# Designing an antibody Fv against PPT2

The target is human lysosomal thioesterase PPT2.

Target sequence (its residues are written without a prefix): SYKPVIVVHGLFDSSYSFRHLLEYINETHPGTVVTVLDLFDGRESLRPLWEQVQGFREAVVPIMAKAPQGVHLICYSQGGLVCRALLSVMDDHNVDSFISLSSPQMGQYGDTDYLKWLFPTSMRSNLYRICYSPWGQEFSICNYWHDPHHDDLYLNASSFLALINGERDHPNATVWRKNFLRVGHLVLIGGPDDGVITPWQSSFFGFYDANETVLEMEEQLVYLRDSFGLKTLLARGAIVRCPMAGISHTAWHSNRTLYETCIEPWLS

Starting Fv (heavy chain HC and light chain LC, each numbered sequentially): VH: QVQLVQSGAEVKKPGSSVKVSCKASGGTFSDYAISWVRQAPGQGLEYLGYIIPIFGTANYNEKFKGRVTITADKSTSTAYMELSSLRSEDTAVYYCARVDYTTFGSYGMDVWGQGTMVTVSS VL: DVVMTQSPLSLPVTLGQPASISCRSSQSLVYKDGNTFLNWFQQRPGQSPRRLIYKVSNRDSGVPDRFSGSGSGTDFTLKISRVEAEDVGVYYCMQGTHWPYTFGQGTKLEIK

Folding the sequences together gives this model.
């Protein structure tokens, strides 16, 4: 039988968005128990990410307990950050494949559809003013906002991303690294036509330098210092990179070719 | 100069709702957050919550147990606070206040509305 | 919630004399970026509150230089070097570091 699959959704999202993904899993892996977690839906996805991590932790514990052979995680967009933090804080997780589906793993520096609702077209250059403040950090988008032109503010004010990346000192950093390294495979999925994740290479742990030139994962200080285990995982052969062009942000979980190429092989 | 003008006084019965408006003029509405604070007669100040208009959602003081709703309409530069299931202890002056985040140290409510008296009596 | 405790609660002062108001928080107000979000407000009789001081010691525009703020961590002070008639009112400290943000109980300043 196949390991159970746990699905974690993204910003302004809900479990319904994954109906096609569920169909694909049922066709290729019949009998697989798939749970799409129905927490922090819609506007609740703007709650602080640490609050979301705690809530998702409570939901996954009984699922993992029923599956001592292990589980898989498929985590979409913002959900990929929730899942990575979850793997760091749980010393008893049994995750084999962590599948990160177009997630802003190194942060976000770009306009999103919900920001355009309230803010003019030059939003990304100004958002640091609210995000790197106490009241801004009470909202999830600000927890992973990463302005490459104000890196000092990011490093000092980020309540989430700078911590789980090991970019700011934390007493639990060594334990978090150990816990994260328990994962069997890290599967990174994303592509240049996503349209939301900015830079799209954030899904592969790449990000902008101060000149907005993308540095790939292996050029990032967090990789070179092995702050949370990326270098160790790569050396083990545990990191799978699966880029695919032609897929927009909302289509990652409803594209059959993407599923067959990048997801299906990792659902043992 | 930034000004905040609130809607007029209201008299309400227990169990009903009140919706107070706060119209901002001057400055750019997207450059600040709007806080709501109340003051019962002869009492101190109590923080209800705030909205950051660019996110379209608010952060609430849990003390009010889901009774408060804070919204913003950027087309009219107006914030709203609605308090439901009113009780006599909700009698207070309700203030809106701007939180200016354009400087890294200028947090806190630097511009206040004139206040809206809400009286809850049967 | 962070409790903010002011002392004294009532402060009668002779015109032209100094005044000092203490504010203590139940936990450190130092935020992760090193800033301390402690504010002071003045509420004159019949008026809305007015911010005087932000981030412990920074005077707002238009606030007379006889007002000063100091302190660190959990202990903060507002001083008025020479009290004037227009200073009558209630003074509040407020912390903006830990959600939900909270106020002290207020200190009523009166001319005796």
């Amino acid at each position: 039988s196949y390991k159970p699959v746990i699905v974690v959704h993204g910003l302004f999202d809900s479990s319904y968005s994954f109906r096609h993904l569920l169909e694909y899993i049922n066709e290729t892996h019949p009998g697989t128990v798939v749970t799409v977690l129905d927490l922090f839906d819609g506007r609740e996805s703007l709650r602080p990410l640490w609050e979301q991590v705690q809530g998702f932790r409570e939901a996954v514990v009984p699922i993992m307990a029923k599956a001592p052979q292990g589980v898989h995680l498929i985590c979409y967009s913002q959900g990929g950050l929730v899942c990575r933090a979850l793997l760091s804080v749980m010393d008893d997780h049994n995750v084999d494949s962590f599948i990160s589906l177009s997630s802003p793993q190194m942060g976000q520096y770009g306009d999103t559809d919900y920001l355009k609702w309230l803010f003019p077209t030059s939003m990304r250059s100004n958002l640091y003013r609210i995000c790197y403040s106490p009241w801004g950090q009470e909202f999830s988008i600000c927890n992973y906002w990463h302005d490459p032109h104000h890196d000092d503010l990011y490093l000092n004010a980020s309540s989430f991303l700078a911590l789980i990346n090991g970019e700011r000192d934390h007493p639990n950093a060594t334990v978090w690294r150990k816990n994260f390294l328990r994962v069997g495979h890290l599967v990174l999925i994303g592509g240049p036509d996503d349209g939301v994740i900015t830079p799209w290479q954030s899904s592969f742990f790449g990000f902008y330098d101060a000149n907005e030139t993308v540095l790939e994962m292996e050029e990032q200080l967090v990789y070179l210092r092995d702050s949370f285990g990326l270098k160790t995982l790569l050396a083990r052969g545990a990191i799978v990179r699966c880029p695919m062009a032609g897929i927009s942000h909302t289509a990652w979980h409803s594209n059959r070719t993407l599923y067959e190429t990048c997801i299906e092989p990792w659902l043992s | 100069q930034v000004q905040l003008v609130q809607s007029g006084a209201e008299v309400k019965k227990p169990g009903s709702s009140v919706k107070v408006s706060c119209k901002a003029s001057g400055g750019t509405f997207s450059d600040y957050a709007i806080s709501w604070v109340r003051q019962a007669p002869g009492q101190g100040l109590e923080y209800l919550g705030y909205i950051i208009p660019i996110f379209g959602t608010a952060n609430y003081n849990e003390k009010f147990k889901g009774r408060v709703t804070i919204t913003a309409d950027k087309s009219t530069s107006t914030a709203y606070m609605e308090l439901s299931s009113l009780r006599s202890e909700d009698t207070a002056v309700y203030y809106c206040a701007r939180v200016d985040y354009t400087t890294f140290g200028s947090y806190g409510m630097d511009v206040w509305g004139q206040g809206t008296m809400v009286t809850v009596s049967s | 919630d962070v409790v903010m405790t002011q002392s004294p609660l009532s402060l009668p002062v002779t015109l032209g004399q100094p005044a000092s108001i203490s504010c203590r928080s139940s936990q450190s107000l130092v935020y992760k970026d090193g800033n301390t979000f402690l504010n002071w407000f003045q509420q004159r009789p019949g008026q809305s509150p007015r911010r005087l001081i932000y981030k412990v010691s920074n005077r707002d525009s238009g606030v007379p230089d006889r007002f000063s703020g100091s302190g660190s961590g959990t202990d903060f002070t507002l001083k008025i070097s020479r009290v004037e008639a227009e200073d009558v009112g209630v003074y509040y400290c407020m912390q903006g570091t830990h959600w939900p943000y909270t106020f002290g109980q207020g200190t009523k300043l009166e001319i005796k």

All structures and outcomes here are computed predictions, and none has been tested by experiment.

## Design 1

Problem: The swaps are HC Thr103Glu in CDR-H3, and LC Lys32Asp and LC Phe37Tyr in CDR-L1. HC Thr103 has no steady contact, LC Lys32 lies against PPT2's Ala157 and Ser159 near the like-charged Arg168, and LC Phe37 touches Pro134. Is predicted binding weaker than at the start, or stronger?

Solution: Far weaker, most likely, so the starting Fv remains the current lead. LC Asp32 forms a salt bridge with Arg168, LC Tyr37 adds Trp135, and HC Glu103 stays free, while HC Phe55 loses Leu115. These contacts do not explain so large a drop.

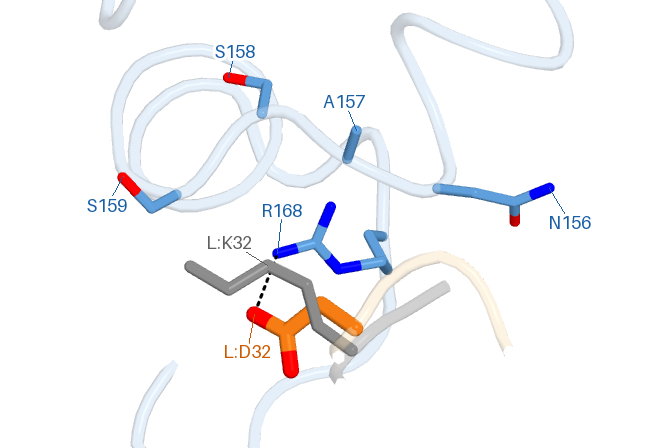
LC Lys32Asp is shown near Ala157, Ser159 and Arg168, with the old side chain gray, the new one orange and target residues blue. Dashes in these pictures mark polar contacts in a single prediction; some don't hold up in repeat predictions, and the text doesn't count them.

## Design 2

Problem: HC Asp31Ser changes a CDR-H1 residue with no steady contact, and LC Lys32Ser removes the lysine beside Ala157, Ser159 and Arg168. Would you expect them to destabilise the complex?

Solution: No, predicted stability stays about the same, and neither swap is kept. LC Ser32 hydrogen-bonds to the Asn156 backbone and LC Tyr31 to that of Ala157. Losses may offset this, as HC Asn59 releases Arg47 and HC Tyr107 leaves Trp135.

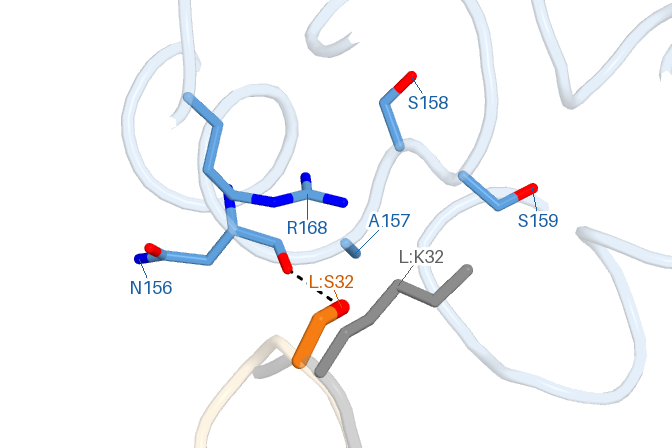
LC Lys32Ser is shown beside Asn156 to Ser159 and Arg168.

## Design 3

Problem: HC Ile54Met in CDR-H2 comes with HC Val99Met in CDR-H3. The isoleucine rests on Phe119 and Ile130, the valine on Trp135. Is this a stronger or weaker predicted binder than the current lead?

Solution: Far weaker in the prediction, and both swaps are dropped. The Fv cannot be placed reliably, so its new contacts are unknown. Perhaps a long, flexible methionine fits poorly where a compact, branched side chain sat, at either position or both.

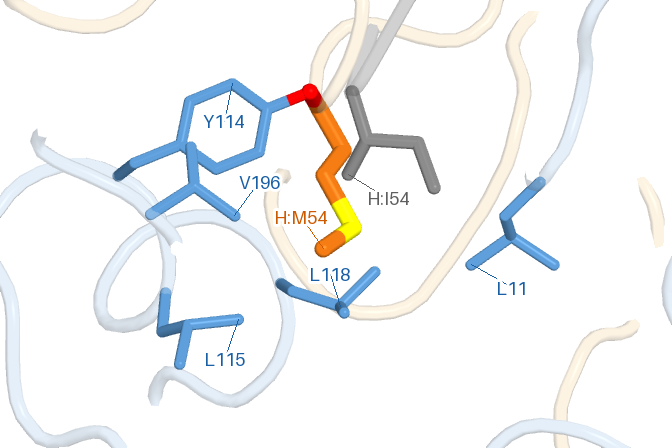
HC Ile54Met is shown near Tyr114, Leu115 and Leu118, with the old binder laid onto the new pose.

## Design 4

Problem: HC Tyr101Phe and HC Thr102Asp in CDR-H3 join LC Lys32Ser. The tyrosine contacts Arg129, Ile130 and Trp135, the threonine grazes Arg129, and the lysine sits near Arg168. Would modelled binding be weaker or stronger?

Solution: Far stronger, by prediction, and this becomes the current lead. HC Phe101 keeps the ring's contacts and adds Ser133, HC Asp102 has no steady partner, and LC Ser32 bonds to the Asn156 backbone. Losing a hydroxyl may suit the nonpolar surface of Ile130 and Trp135. Design 2 includes LC Lys32Ser without a gain, which points towards the CDR-H3 pair, though no swap is isolated.

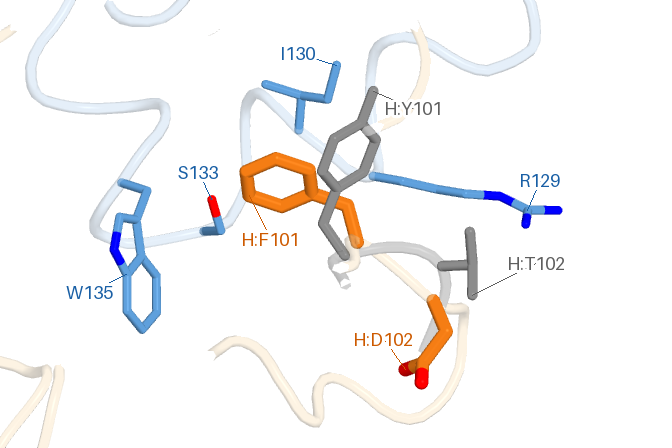
HC Tyr101Phe and HC Thr102Asp are shown with Arg129, Ile130, Ser133 and Trp135.

## Design 5

Problem: LC Tyr31Trp and LC Ser32Arg enlarge two CDR-L1 residues. The tyrosine touches Pro134, and the serine bonds to the Asn156 backbone. Would you expect a less stable complex?

Solution: No, computed stability is about level, and the current lead stays. LC Trp31 spreads over Tyr132, Ser133, Pro134, Gln137 and Ala157, while LC Arg32 bonds to the Ala157 backbone. Lost hydrogen bonds, from HC Asn59 to Arg47 and LC Asp33 to Asn156, may cancel any benefit.

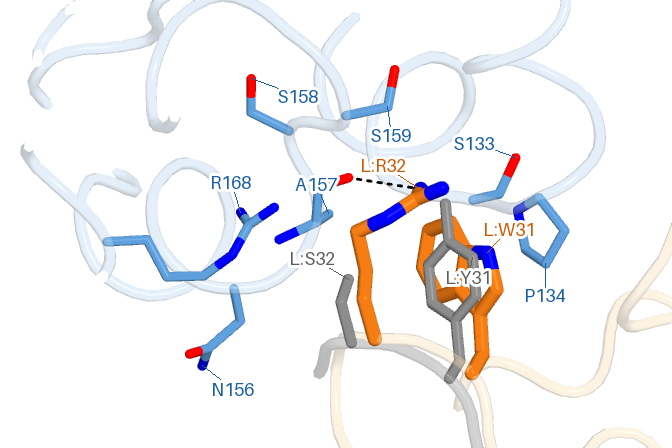
LC Tyr31Trp and LC Ser32Arg are shown with Pro134, Asn156, Ala157 and Arg168.

## Design 6

Problem: HC Thr57Ala trims a CDR-H2 residue touching Leu46 and Phe139, and LC Ser32Arg replaces the serine bonded to Asn156. Is the predicted binder stronger or weaker?

Solution: Neither; it is modelled on par with the current lead and is set aside. HC Ala57 keeps only Phe139. LC Arg32 meets Ala157 and Ser159 but brings positive charge near Arg168, so gains and costs plausibly balance.

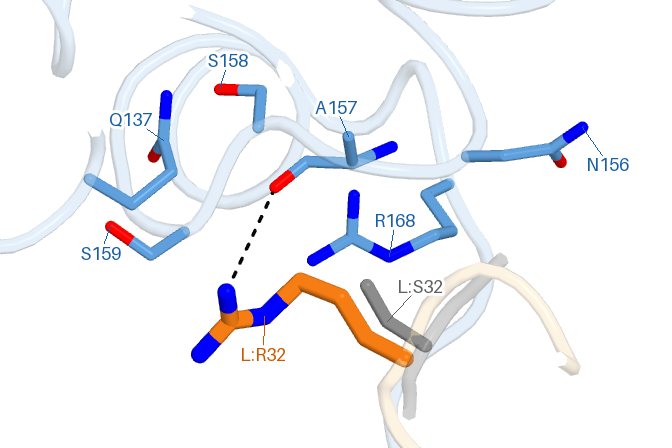
LC Ser32Arg is shown with Gln137, Asn156 to Ser159 and Arg168.

## Design 7

Problem: LC Ser32Arg now pairs with LC Tyr101Arg in CDR-L3. The serine bonds to Asn156, while the tyrosine leans on Trp135 and bonds to the backbones of Pro134 and Trp135. Would predicted binding weaken or strengthen?

Solution: It is predicted to strengthen slightly, and both swaps enter the current lead. LC Arg101 stays against Trp135 and forms a salt bridge with Glu138, which also gains a hydrogen bond from HC Tyr50. LC Arg32 repeats its contacts from Designs 5 and 6, so the new charge pair is a plausible explanation, though untested alone.

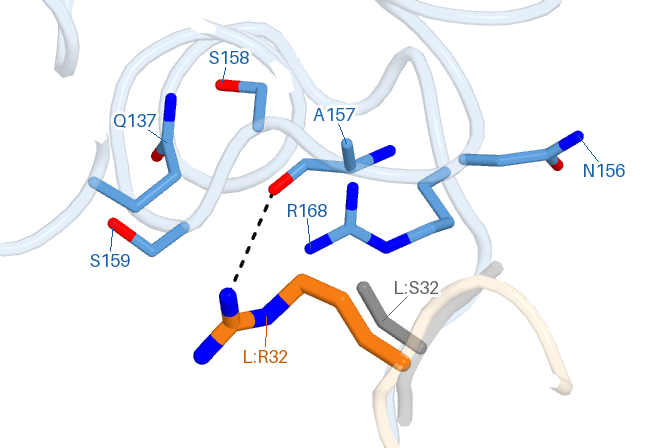
LC Ser32Arg is shown among Asn156, Ala157, Ser159 and Arg168.

## Design 8

Problem: HC Asp31Asn alone removes a CDR-H1 charge that has no steady partner. Would you expect it to destabilise the complex?

Solution: No, predicted stability hardly moves, and the aspartate stays. HC Asn31 only brushes Met123, suggesting that this position is too peripheral for its charge to matter much.

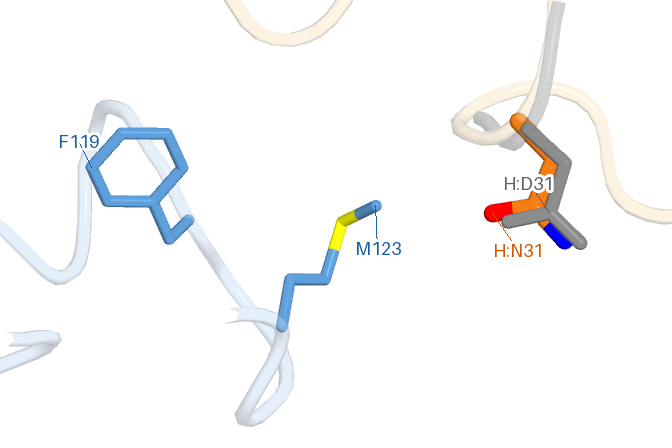
HC Asp31Asn is shown with Phe119 and Met123.

## Design 9

Problem: HC Thr57Ala combines with HC Thr103Glu. The first threonine contacts Leu46 and Phe139, and the second just reaches Arg129. Is this a stronger or weaker predicted binder than the current lead?

Solution: Slightly stronger, as computed, and both swaps carry forward. HC Ala57 holds Phe139 but gives up Leu46, and HC Glu103 only skims Arg129. Longer-range attraction to that arginine is conceivable, but the contacts do not explain the gain.

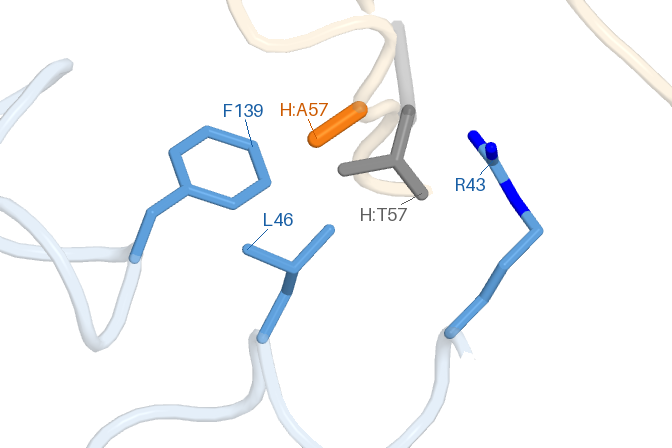
HC Thr57Ala is shown with Arg43, Leu46 and Phe139.

## Design 10

Problem: The swaps are HC Gly56Glu in CDR-H2, LC Tyr31Trp and LC Phe37Tyr. The glycine's backbone bonds to Arg43, and both old rings touch Pro134. Would modelled binding be weaker or stronger?

Solution: Probably neither; the prediction is roughly equal, and the current lead stands. HC Glu56 keeps the backbone bond and adds a salt bridge to Arg43, LC Trp31 covers its wider patch, and LC Tyr37 remains on Pro134. The bridge may only repay the cost of taking water from its charges.

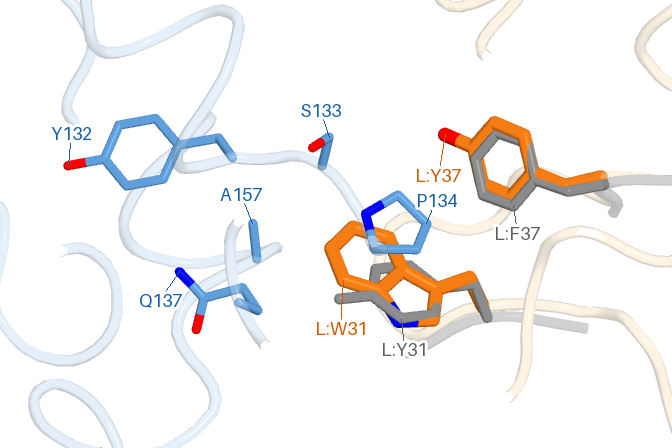
LC Tyr31Trp and LC Phe37Tyr are shown with Tyr132 to Pro134, Gln137 and Ala157.

## Design 11

Problem: LC Tyr31Trp comes with LC Gly96Ser in CDR-L3. The tyrosine rests on Pro134, and the glycine grazes Pro134 and Trp135. Would you expect the pair to destabilise the complex?

Solution: No, modelled stability is much the same, and neither is adopted. LC Trp31 again reaches from Tyr132 to Ala157, LC Ser96 settles against Trp135, and HC Glu103 forms a salt bridge with Arg129. Why these additions bring no gain is unclear.

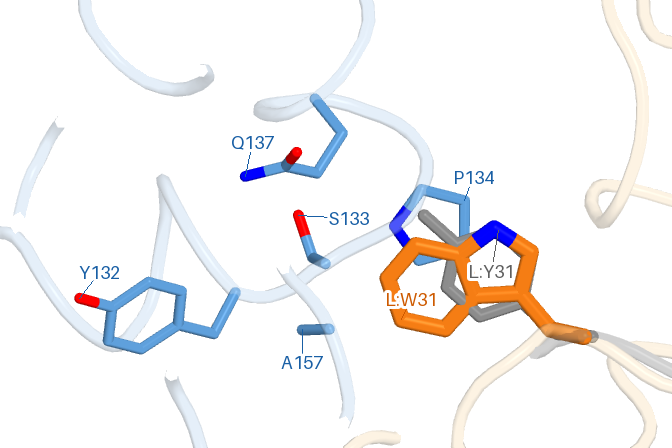
LC Tyr31Trp is shown with Tyr132, Ser133, Pro134, Gln137 and Ala157.

## Design 12

Problem: HC Gly56Glu and LC Gly96Ser replace two glycines, the first bonded to Arg43 and the second lightly touching Pro134 and Trp135. Is the predicted binder stronger or weaker?

Solution: Neither; it is computed to be about on par, so both glycines stay. HC Glu56 again bridges to Arg43. LC Ser96 meets Trp135 as framework HC Tyr47 loses it, possibly trading one contact for another.

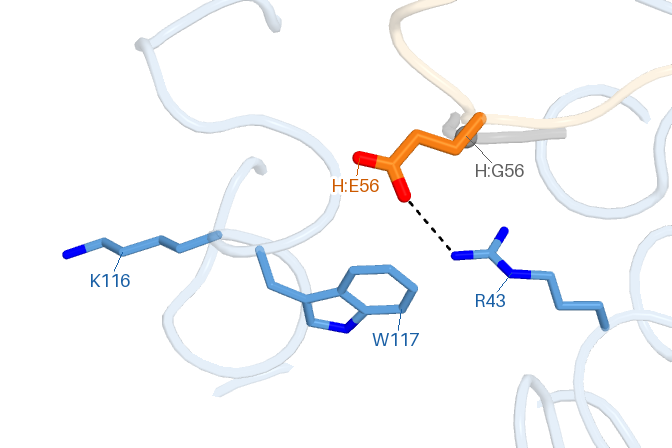
HC Gly56Glu is shown with Arg43, Lys116 and Trp117.

## Design 13

Problem: LC Tyr31Ile and LC Asp33His alter CDR-L1 residues that touch Pro134 and Asn156, respectively. Would predicted binding fall or rise?

Solution: Probably neither, as predicted binding is roughly equal, and the current lead is unchanged. LC Ile31 scarcely reaches Pro134, while LC His33 keeps Asn156. This patch appears to tolerate different sizes and charges.

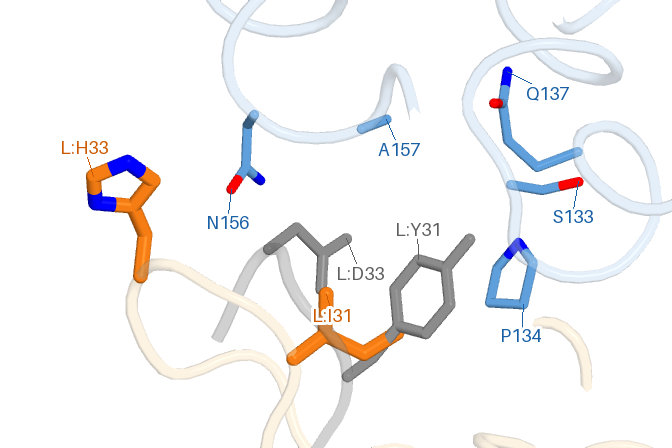
LC Tyr31Ile and LC Asp33His are shown with Pro134, Gln137, Asn156 and Ala157.

## Design 14

Problem: LC Tyr31Trp, on its own, enlarges the ring resting on Pro134. Would you expect it to destabilise the complex?

Solution: No, predicted stability stays about the same, and the tyrosine is retained. LC Trp31 adds Tyr132, Ser133, Gln137 and Ala157, while HC Tyr47 loses Trp135 and HC Gly56 its bond to Arg43. Together with the isoleucine result, this suggests that coverage here matters little.

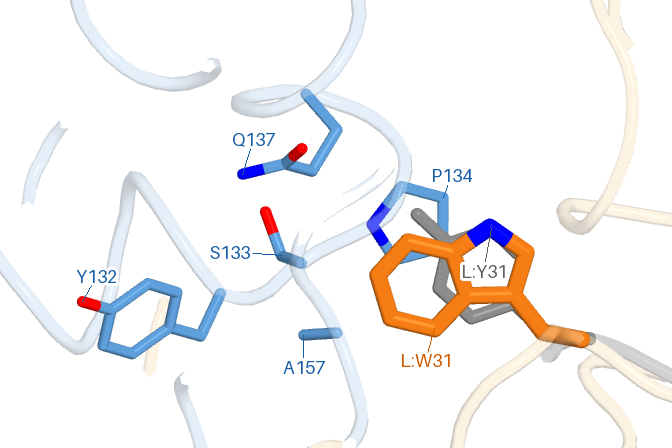
LC Tyr31Trp is shown against Tyr132 to Pro134, Gln137 and Ala157.

## What PPT2 wants from a binder

Design 9 is the best overall and is predicted to bind far better than the start. It carries HC Thr57Ala, HC Tyr101Phe, HC Thr102Asp, HC Thr103Glu, LC Lys32Arg and LC Tyr101Arg.

Final sequence: VH: QVQLVQSGAEVKKPGSSVKVSCKASGGTFSDYAISWVRQAPGQGLEYLGYIIPIFGAANYNEKFKGRVTITADKSTSTAYMELSSLRSEDTAVYYCARVDFDEFGSYGMDVWGQGTMVTVSS VL: DVVMTQSPLSLPVTLGQPASISCRSSQSLVYRDGNTFLNWFQQRPGQSPRRLIYKVSNRDSGVPDRFSGSGSGTDFTLKISRVEAEDVGVYYCMQGTHWPRTFGQGTKLEIK

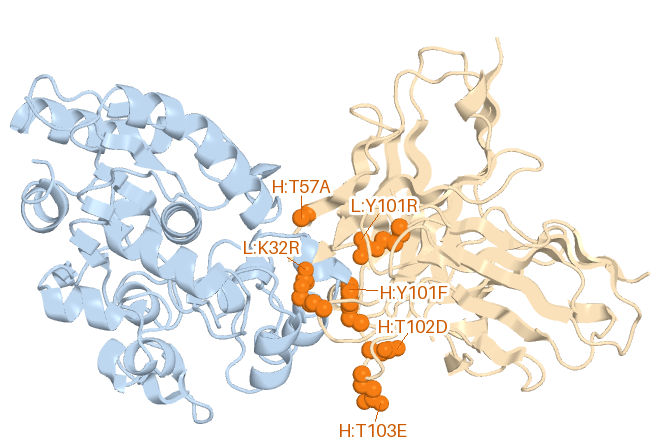
The final complex shows PPT2 in pale blue and the Fv in pale orange, with side chains that differ from the start as orange spheres.

The predictions favor hydrophobic and aromatic side chains on PPT2's Ile130, Trp135 and Phe139. In the confidently modelled final interface, HC Tyr47, HC Tyr50, HC Val99, HC Phe101 and HC Tyr107 surround Trp135. HC Ile52 and HC Phe55 cover Ile130 and Phe139, HC Ile54 meets Phe119, and a small HC Ala57 suffices beside Phe139.

Around that core, they favor designs with a positive LC Arg101 facing Glu138 and acidic residues at HC 102 and HC 103, although each arrives with other swaps. Polar links run from the HC Gly56 backbone to Arg43, HC Asn59 to Arg47, and LC Arg32 to the Ala157 backbone.

They disfavor methionines at HC 54 and HC 99 together, and the combination of LC Asp32, LC Tyr37 and HC Glu103. The aspartate is the main suspect there, since the other two are tolerated in later designs. Extra bulk at LC 31 and a salt bridge to Arg43 bring no predicted gain, so added contacts alone are a poor reason to keep a swap.